A binder to this site on the nucleolar protein NOP52 variant from Hypocreales had to reconcile two kinds of chemistry. The mostly helical surface mixed aromatic and aliphatic side chains, which generally gain from leaving water, with charged and polar groups, which are costly to bury without a partner.

The target sequence was: MAATALPFIRNLASSNSKLRTQSISTLESYLSTRQTLPRDEAQKLWTGLFYALWMSDRARAQQHLADRIASLAPPDAGLESWYASFWEVISRQWSSIDALRLDKFLLLVRRLLAAQVRWAVRSGEFGLVAGVLKC

The starting binder was a nanobody with the sequence: DVQLQESGGGLVQAGGSLRLSCAASGSVSDFMMMGWWRQAPGKEREFVARISNDGITGLADSVKGRFTISIDSAENTLALQMNRLKPEDTAVYYCFAIDLGEYWGQGTQVTVSS

Folding the sequences together gives this model.
């Protein structure tokens, strides 16, 4: 299905934190059943998630959002596309992250890298990406 | 298809001001985000400013306090007010809009002379 028909994705960039949180919960359920995840769709999802985290500014005392986003994953058959799309989106957007937001994005990066490494170990290397070289 | 067209670029002396506009073929209120990136010769494209459809803005640290981003719903345009311009602001400025896909304008040249 074309990803543009999923209204919850637009709410990921809402200024209303409750709508963002509800959209992430919907996305979690959506991903749990996606045995195939087209690269274009995964990039749109990660773009929405990038803005969800960006909209949650430092004024919020808790930073559970980065951890929650990092826990999102499709079944293993979709993980190559999922992780590749993460790195494409985060690298494209990296220069737009101001100093006050940097820590939560660094947390997200560390968690996604750890998840990708765990996947590569259990699947025998075909999922491991060399993106860690450029820190 | 969405088309974006920038205008308002030109040559200006340091300390001066310019206002860039971006006209969209679709409604500007329908995008998740709109904004501006810029590219100086020999450099990678860099973020300048963005605004959500709810009016939340973000600016690059290098332009905070000098640039203001806004949406004019009546004119269906995105605007970038650039004040106290410096030679380092010289670049091609690109309008962008995001509705799950990314849309980019062709760019408008801003040249700030000393």
């Amino acid at each position: 299905m074309a990803a543009t028909a999923l209204p919850f994705i637009r709410n990921l960039a809402s200024s209303n934190s409750k709508l963002r949180t509800q959209s992430i919960s919907t996305l979690e359920s959506y991903l749990s059943t996606r045995q195939t995840l087209p690269r274009d769709e995964a990039q749109k999802l990660w773009t929405g998630l990038f803005y969800a985290l960006w909209m949650s500014d430092r004024a919020r005392a808790q930073q559970h959002l980065a951890d929650r986003i990092a826990s999102l994953a499709p079944p293993d058959a979709g993980l190559e596309s999922w992780y590749a799309s993460f790195w494409e989106v985060i690298s494209r957007q990296w220069s737009s992250i101001d100093a006050l937001r940097l820590d939560k994005f660094l947390l997200l990066v560390r968690r996604l890298l750890a998840a990708q490494v765990r996947w590569a170990v259990r699947s025998g290397e075909f999922g491991l990406v060399a993106g860690v070289l450029k820190c | 298809d969405v088309q974006l067209q920038e205008s308002g670029g030109g040559l200006v002396q340091a300390g001066g001001s310019l206002r860039l506009s971006c006209a969209a073929s679709g409604s500007v209120s329908d995008f998740m985000m709109m904004g501006w990136w810029r590219q100086a010769p020999g450099k990678e494209r860099e973020f300048v400013a963005r605004i959500s459809n709810d009016g939340i803005t973000g600016l690059a640290d290098s332009v905070k306090g000098r640039f203001t981003i806004s949406i004019d719903s009546a004119e269906n345009t995105l605007a970038l007010q650039m004040n106290r311009l410096k030679p380092e602001d010289t670049a091609v400025y690109y309008c962008f809009a995001i509705d799950l896909g990314e849309y980019w304008g062709q760019g408008t040249q801003v040249t700030v002379s000393s």

All structures and outcomes described here were computed predictions, not measurements. Residues were numbered sequentially along each chain, not by an antibody scheme. Each variant was made from, and compared with, the best design so far, called the template.

The first variant combined I98->A and G101->Q in CDR3, and its predicted affinity was higher. Alanine lay against target Y51, as isoleucine had, while glutamine, like glycine before it, only grazed target K44. Elsewhere, framework F47 gained packing and a backbone hydrogen bond with target S95. Neither mutation could be credited alone, and both entered the template.

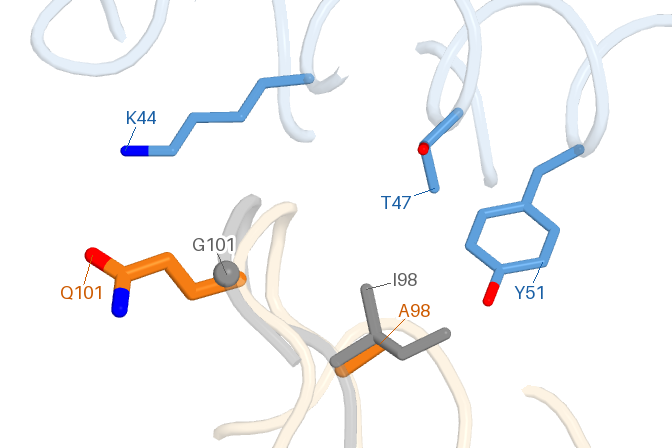
I98->A and G101->Q near target K44, T47 and Y51, with old side chains in gray, new ones in orange and target residues in blue. Throughout, dashed lines are the polar contacts of just the one model drawn; the text follows the consensus of the predictions, so the two can differ.

Together, M33->D in CDR1 and I56->D in CDR2 were predicted to be strongly deleterious. The methionine had rested on target Y51, W54 and M55, and the isoleucine on target S15 and M55. With two aspartates, the nanobody could not be placed reliably. Burying carboxylates against largely nonpolar groups was probably too costly, although the share of each was unknown.

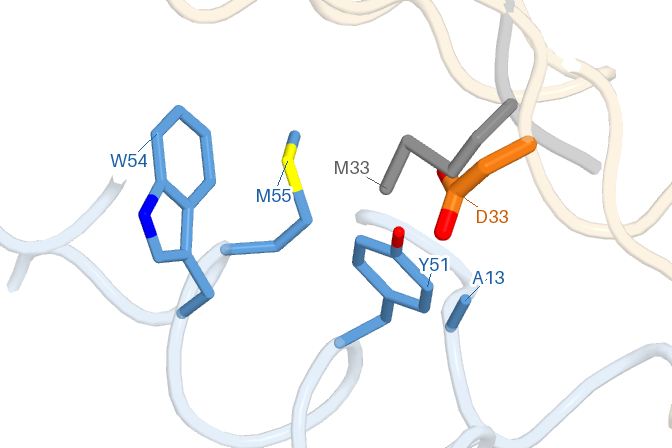
M33->D beside target A13, Y51, W54 and M55.

The CDR2 pair R50->W and S52->G was predicted to be neutral. Arginine had lain along target Y51 and W54 and hydrogen-bonded to target Q93 and S96. In a shifted pose, tryptophan met target W54 and M55, while glycine gave up serine's contact with that methionine. New packing by binder M32 may have helped offset the lost bonds. The template was retained.

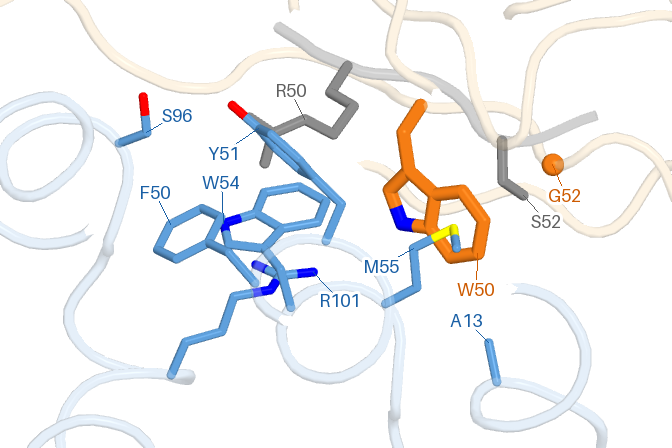
R50->W and S52->G with target Y51, W54, M55 and S96.

With G58->A in CDR2, predicted affinity was lower. Glycine had only brushed target W54, whereas the added methyl group pressed against it. Contacts from binder F47 to target S95 and from binder D61 to target D98 and A99 disappeared, suggesting that even a small side chain disturbed the neighboring fit.

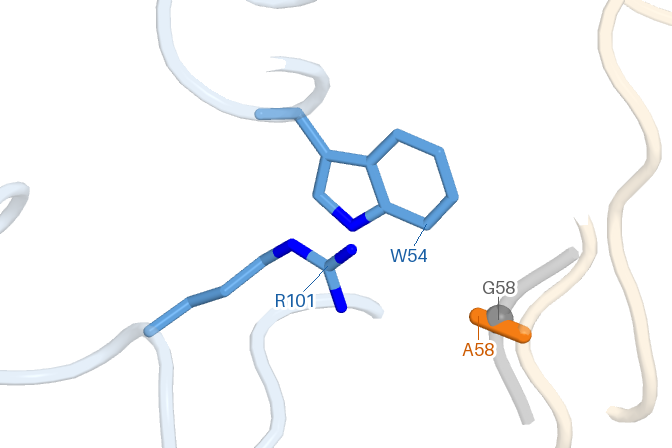
G58->A beside target W54 and R101.

S52->I was computed to be highly unfavorable. The serine had fitted against target M55, but the isoleucine variant had no dependable binding pose. Since glycine had been tolerated here alongside R50->W, a plausible reading was that the position lacked room for a bulky, branched side chain.

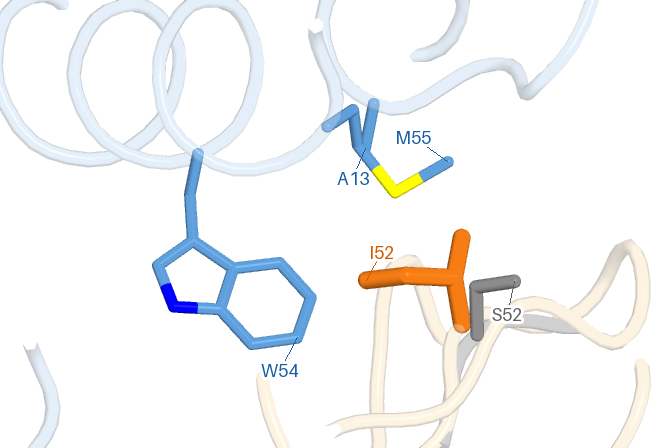
S52->I near target A13, W54 and M55.

M33->F left predicted affinity about the same. Phenylalanine kept methionine's contacts with target Y51, W54 and M55 and also reached target A13, while binder I56 lost touch with target S15. The patch apparently accepted a larger hydrophobic group without rewarding it, and methionine stayed.

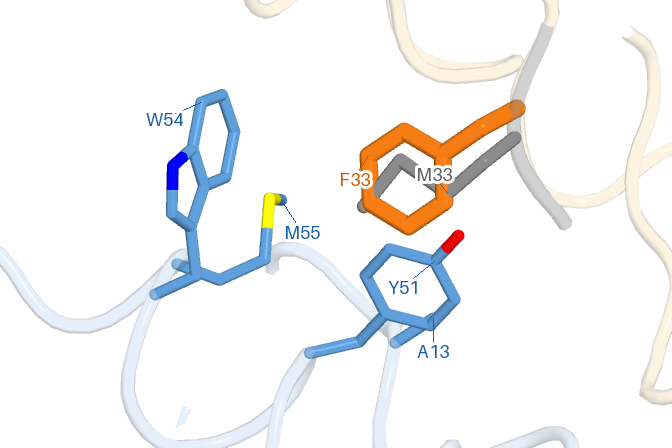
M33->F among target A13, Y51, W54 and M55.

In CDR3, E102->F was predicted to diminish binding sharply. Glutamate had formed a salt bridge with target R92, and after its replacement the complex could not be modelled with confidence. A phenyl ring offers arginine no opposite charge, so loss of the ion pair was a likely cause.

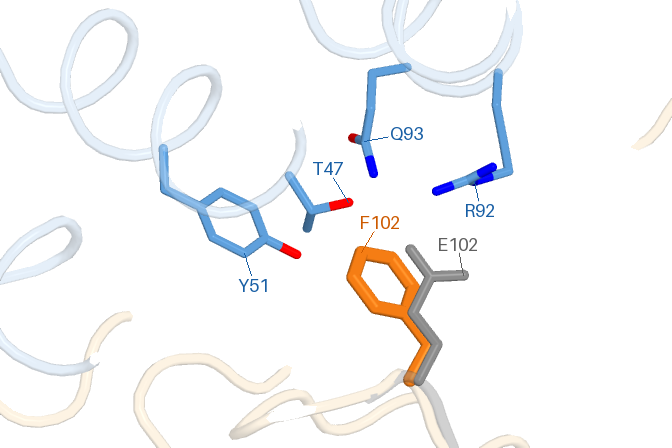
E102->F, laid onto the template's pose, with target T47, Y51, R92 and Q93.

The CDR2 mutation L59->M was computed to be neutral. Both side chains merely skirted target D98, so this exchange of similar hydrophobic residues had little to act on and was not kept.

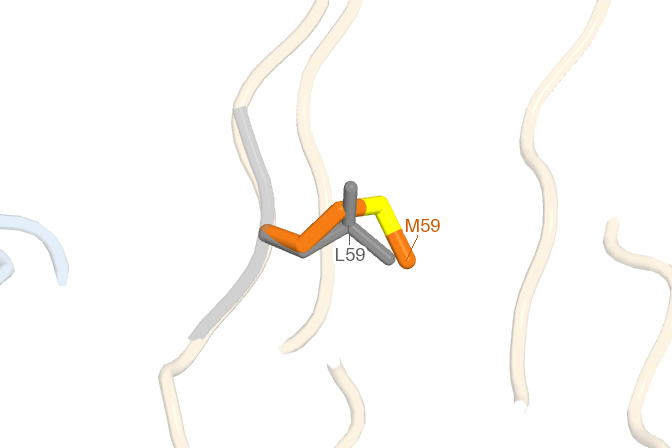
L59->M, with no target residue close enough to be drawn.

For T57->W, also in CDR2, predicted affinity was essentially unchanged. Threonine had made glancing contact with target W54, and the much larger indole only skimmed target W54 and R101. The added bulk presumably remained mostly in solvent, and the template kept threonine.

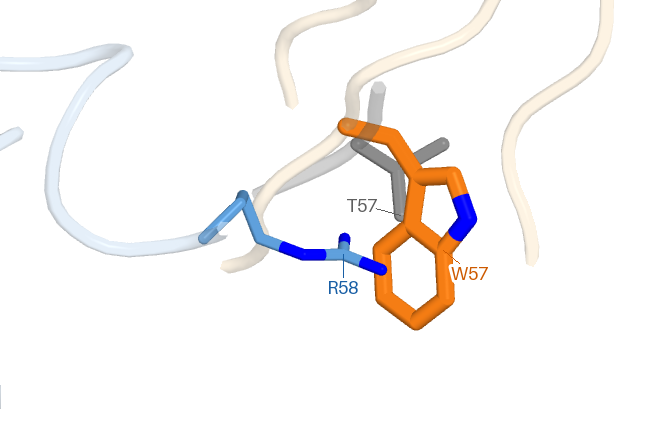
T57->W near target R58.

D54->Y in the same loop was predicted to boost binding. Aspartate had sat against target S15, hydrogen-bonding to its side chain and backbone. Tyrosine instead settled on target A13 and M55, and binder M32 exchanged target A13 for L6, I9 and G48. Covering nonpolar surface was probably worth more than hydrogen bonds for which water could compete. This variant became the template.

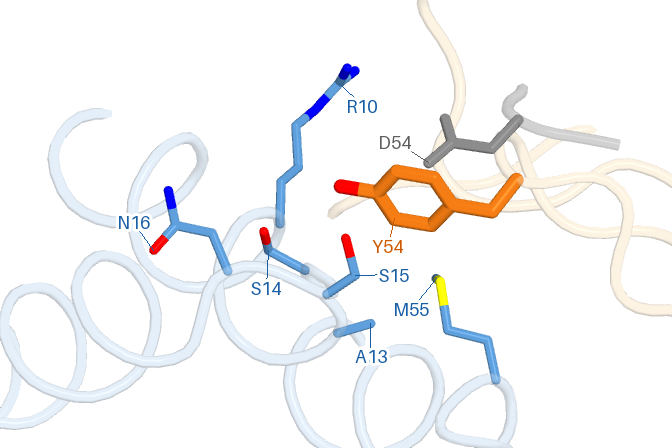
D54->Y with target A13, S14, S15 and M55.

G58->M gave a much lower predicted affinity. Where glycine had scarcely reached target W54 and R101, methionine contacted target W54, S96 and D98. However, binder M32, M33 and R50 lost their respective contacts with target L6, M55 and Y51. As with alanine, filling this position seemed to cost more in the surrounding interface than it gained locally.

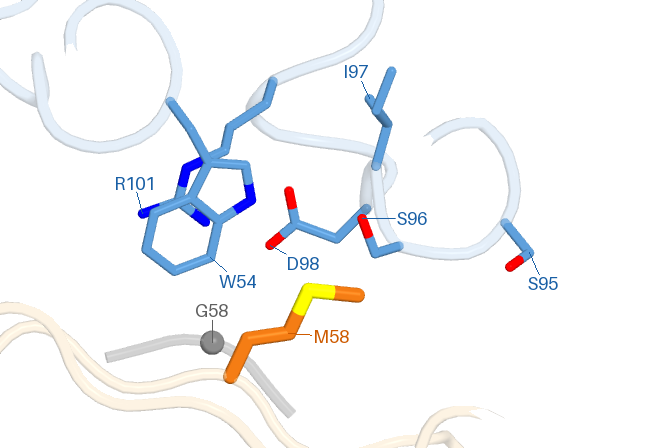
G58->M among target W54, S96, D98 and R101.

S29->A in CDR1 was predicted to be neutral. Serine and alanine both lay at the fringe of target R10, so the hydroxyl appeared to contribute little. The mutation was not carried forward.

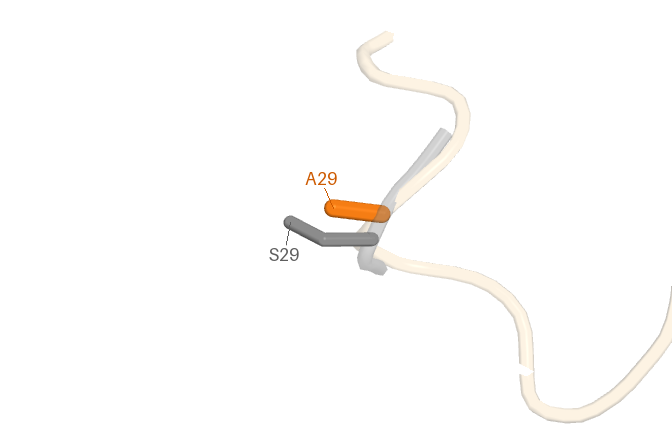
S29->A, with no target residue near enough to be shown.

Next door, D30->F made no appreciable difference to predicted affinity. Both residues hydrogen-bonded to target R10 through the binder's backbone, which probably explained why such different side chains were interchangeable. Aspartate remained in the template.

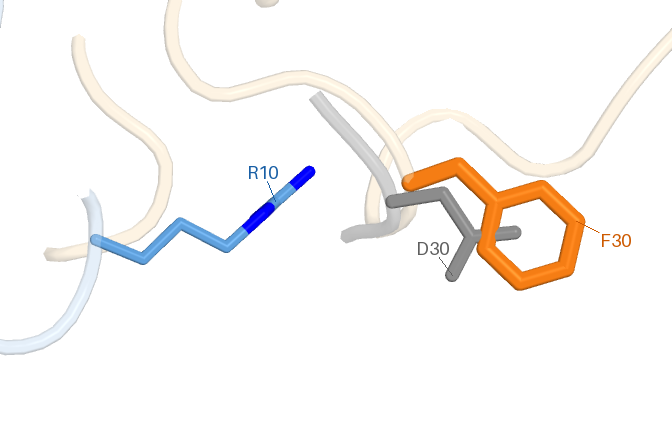
D30->F beside target R10.

Combining S29->D with the reversion Y54->D was computed to be unfavorable. Binder position 29 lost its faint contact with target R10. Position 54 recovered its hydrogen bonds to target S15 but left target A13 and M55, and binder M32 withdrew from target L6, G48 and A52. The result agreed with the earlier preference for tyrosine, although S29->D could also have contributed.

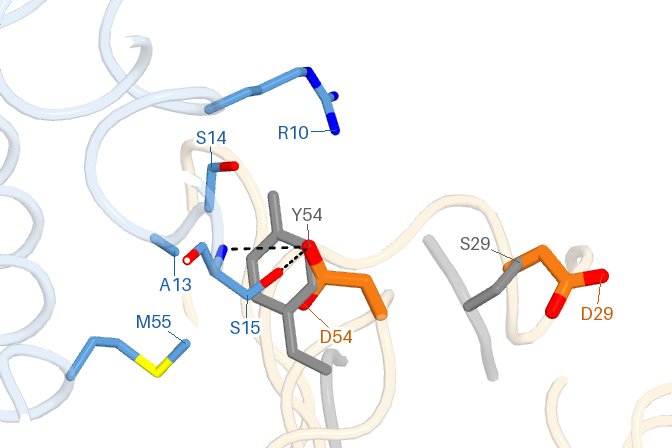
Y54->D and S29->D with target R10, A13, S15 and M55.

M33->V was predicted to be beneficial. Valine stayed against target Y51 and W54 but, unlike methionine, did not reach target M55, so the contacts alone did not explain the gain. One possibility was that a compact side chain lost less conformational freedom on binding. Valine was adopted into the template.

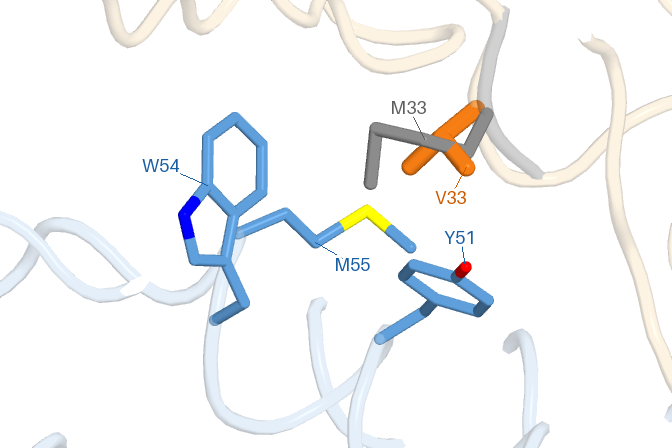
M33->V beside target Y51, W54 and M55.

A variant carrying Y54->N and E102->R had a far lower predicted affinity. Asparagine abandoned tyrosine's packing on target A13 and M55 and only grazed target S14. Glutamate had hydrogen-bonded to target Y51 and Q93 besides pairing with target R92. Arginine kept those hydrogen-bond partners and added target S96, but the salt bridge vanished and the pose shifted. Either mutation could have been costly.

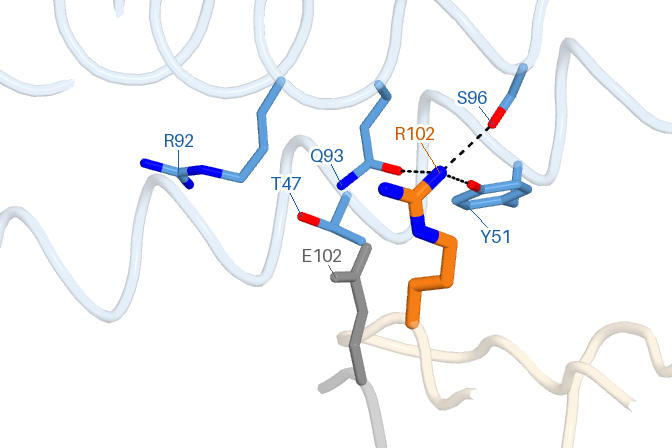
E102->R with target Y51, R92, Q93 and S96.

Pairing D30->S with E102->R was predicted to be severely deleterious. Serine preserved the backbone bond to target R10. Arginine again hydrogen-bonded to target Y51, Q93 and S96 without replacing the salt bridge, while binder R50 lost target Y51 and Q93 and came near the like charge of target R101. Neither mutation was tested alone, but the tolerance of D30->F and the cost of E102->F made the charge reversal the likelier cause.

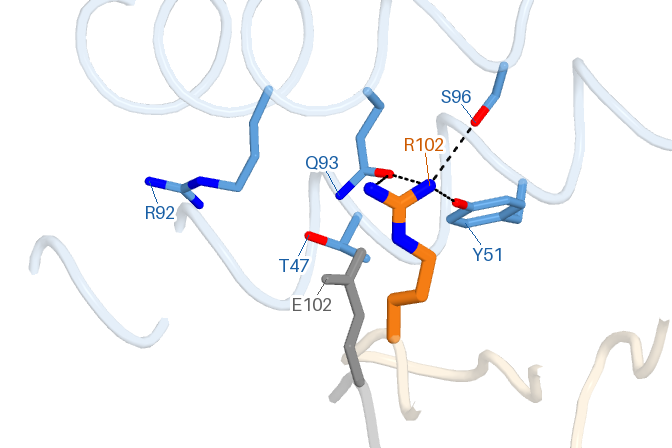
E102->R near target T47, Y51, R92, Q93 and S96.

The best design overall was therefore the template carrying M33->V, D54->Y, I98->A and G101->Q. Its predicted affinity was far higher than that of the starting nanobody, and its interface was modelled with confidence.

Its sequence was: DVQLQESGGGLVQAGGSLRLSCAASGSVSDFMVMGWWRQAPGKEREFVARISNYGITGLADSVKGRFTISIDSAENTLALQMNRLKPEDTAVYYCFAADLQEYWGQGTQVTVSS

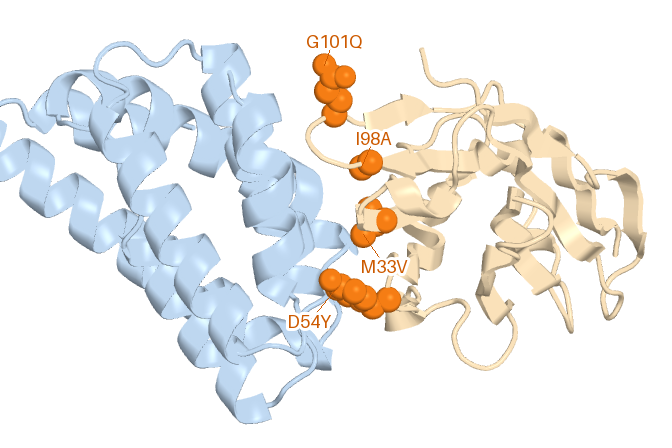
The whole final complex, with the target in pale blue, the binder in pale orange and side chains that differ from the start as orange spheres.

Taken together, the predictions favored a binder that covered target Y51, W54 and M55 with nonpolar groups and supplied polar partners nearby. Binder position 33 suited a hydrophobic residue, with valine preferred to methionine or phenylalanine, and position 54 suited a tyrosine lying over target A13 and M55. Glutamate was favored at binder position 102, where it paired with target R92 and hydrogen-bonded to target Y51 and Q93. Binder A98 and Q101, against target Y51 and K44 respectively, were favored as a pair. Binder M32, W37, F47, F96 and L100 added packing but were never varied, and the hydrogen-bonding R50 was replaceable by tryptophan in the one combination tried.

The predictions argued against adding a side chain at binder G58, introducing branched bulk at S52, placing aspartates at both 33 and 56, or removing the negative charge at 102. Single changes at binder positions 29, 30, 57 and 59 mattered little. The favored surface thus combined compact hydrophobic packing, small residues where room appeared limited, and a carboxylate facing target R92.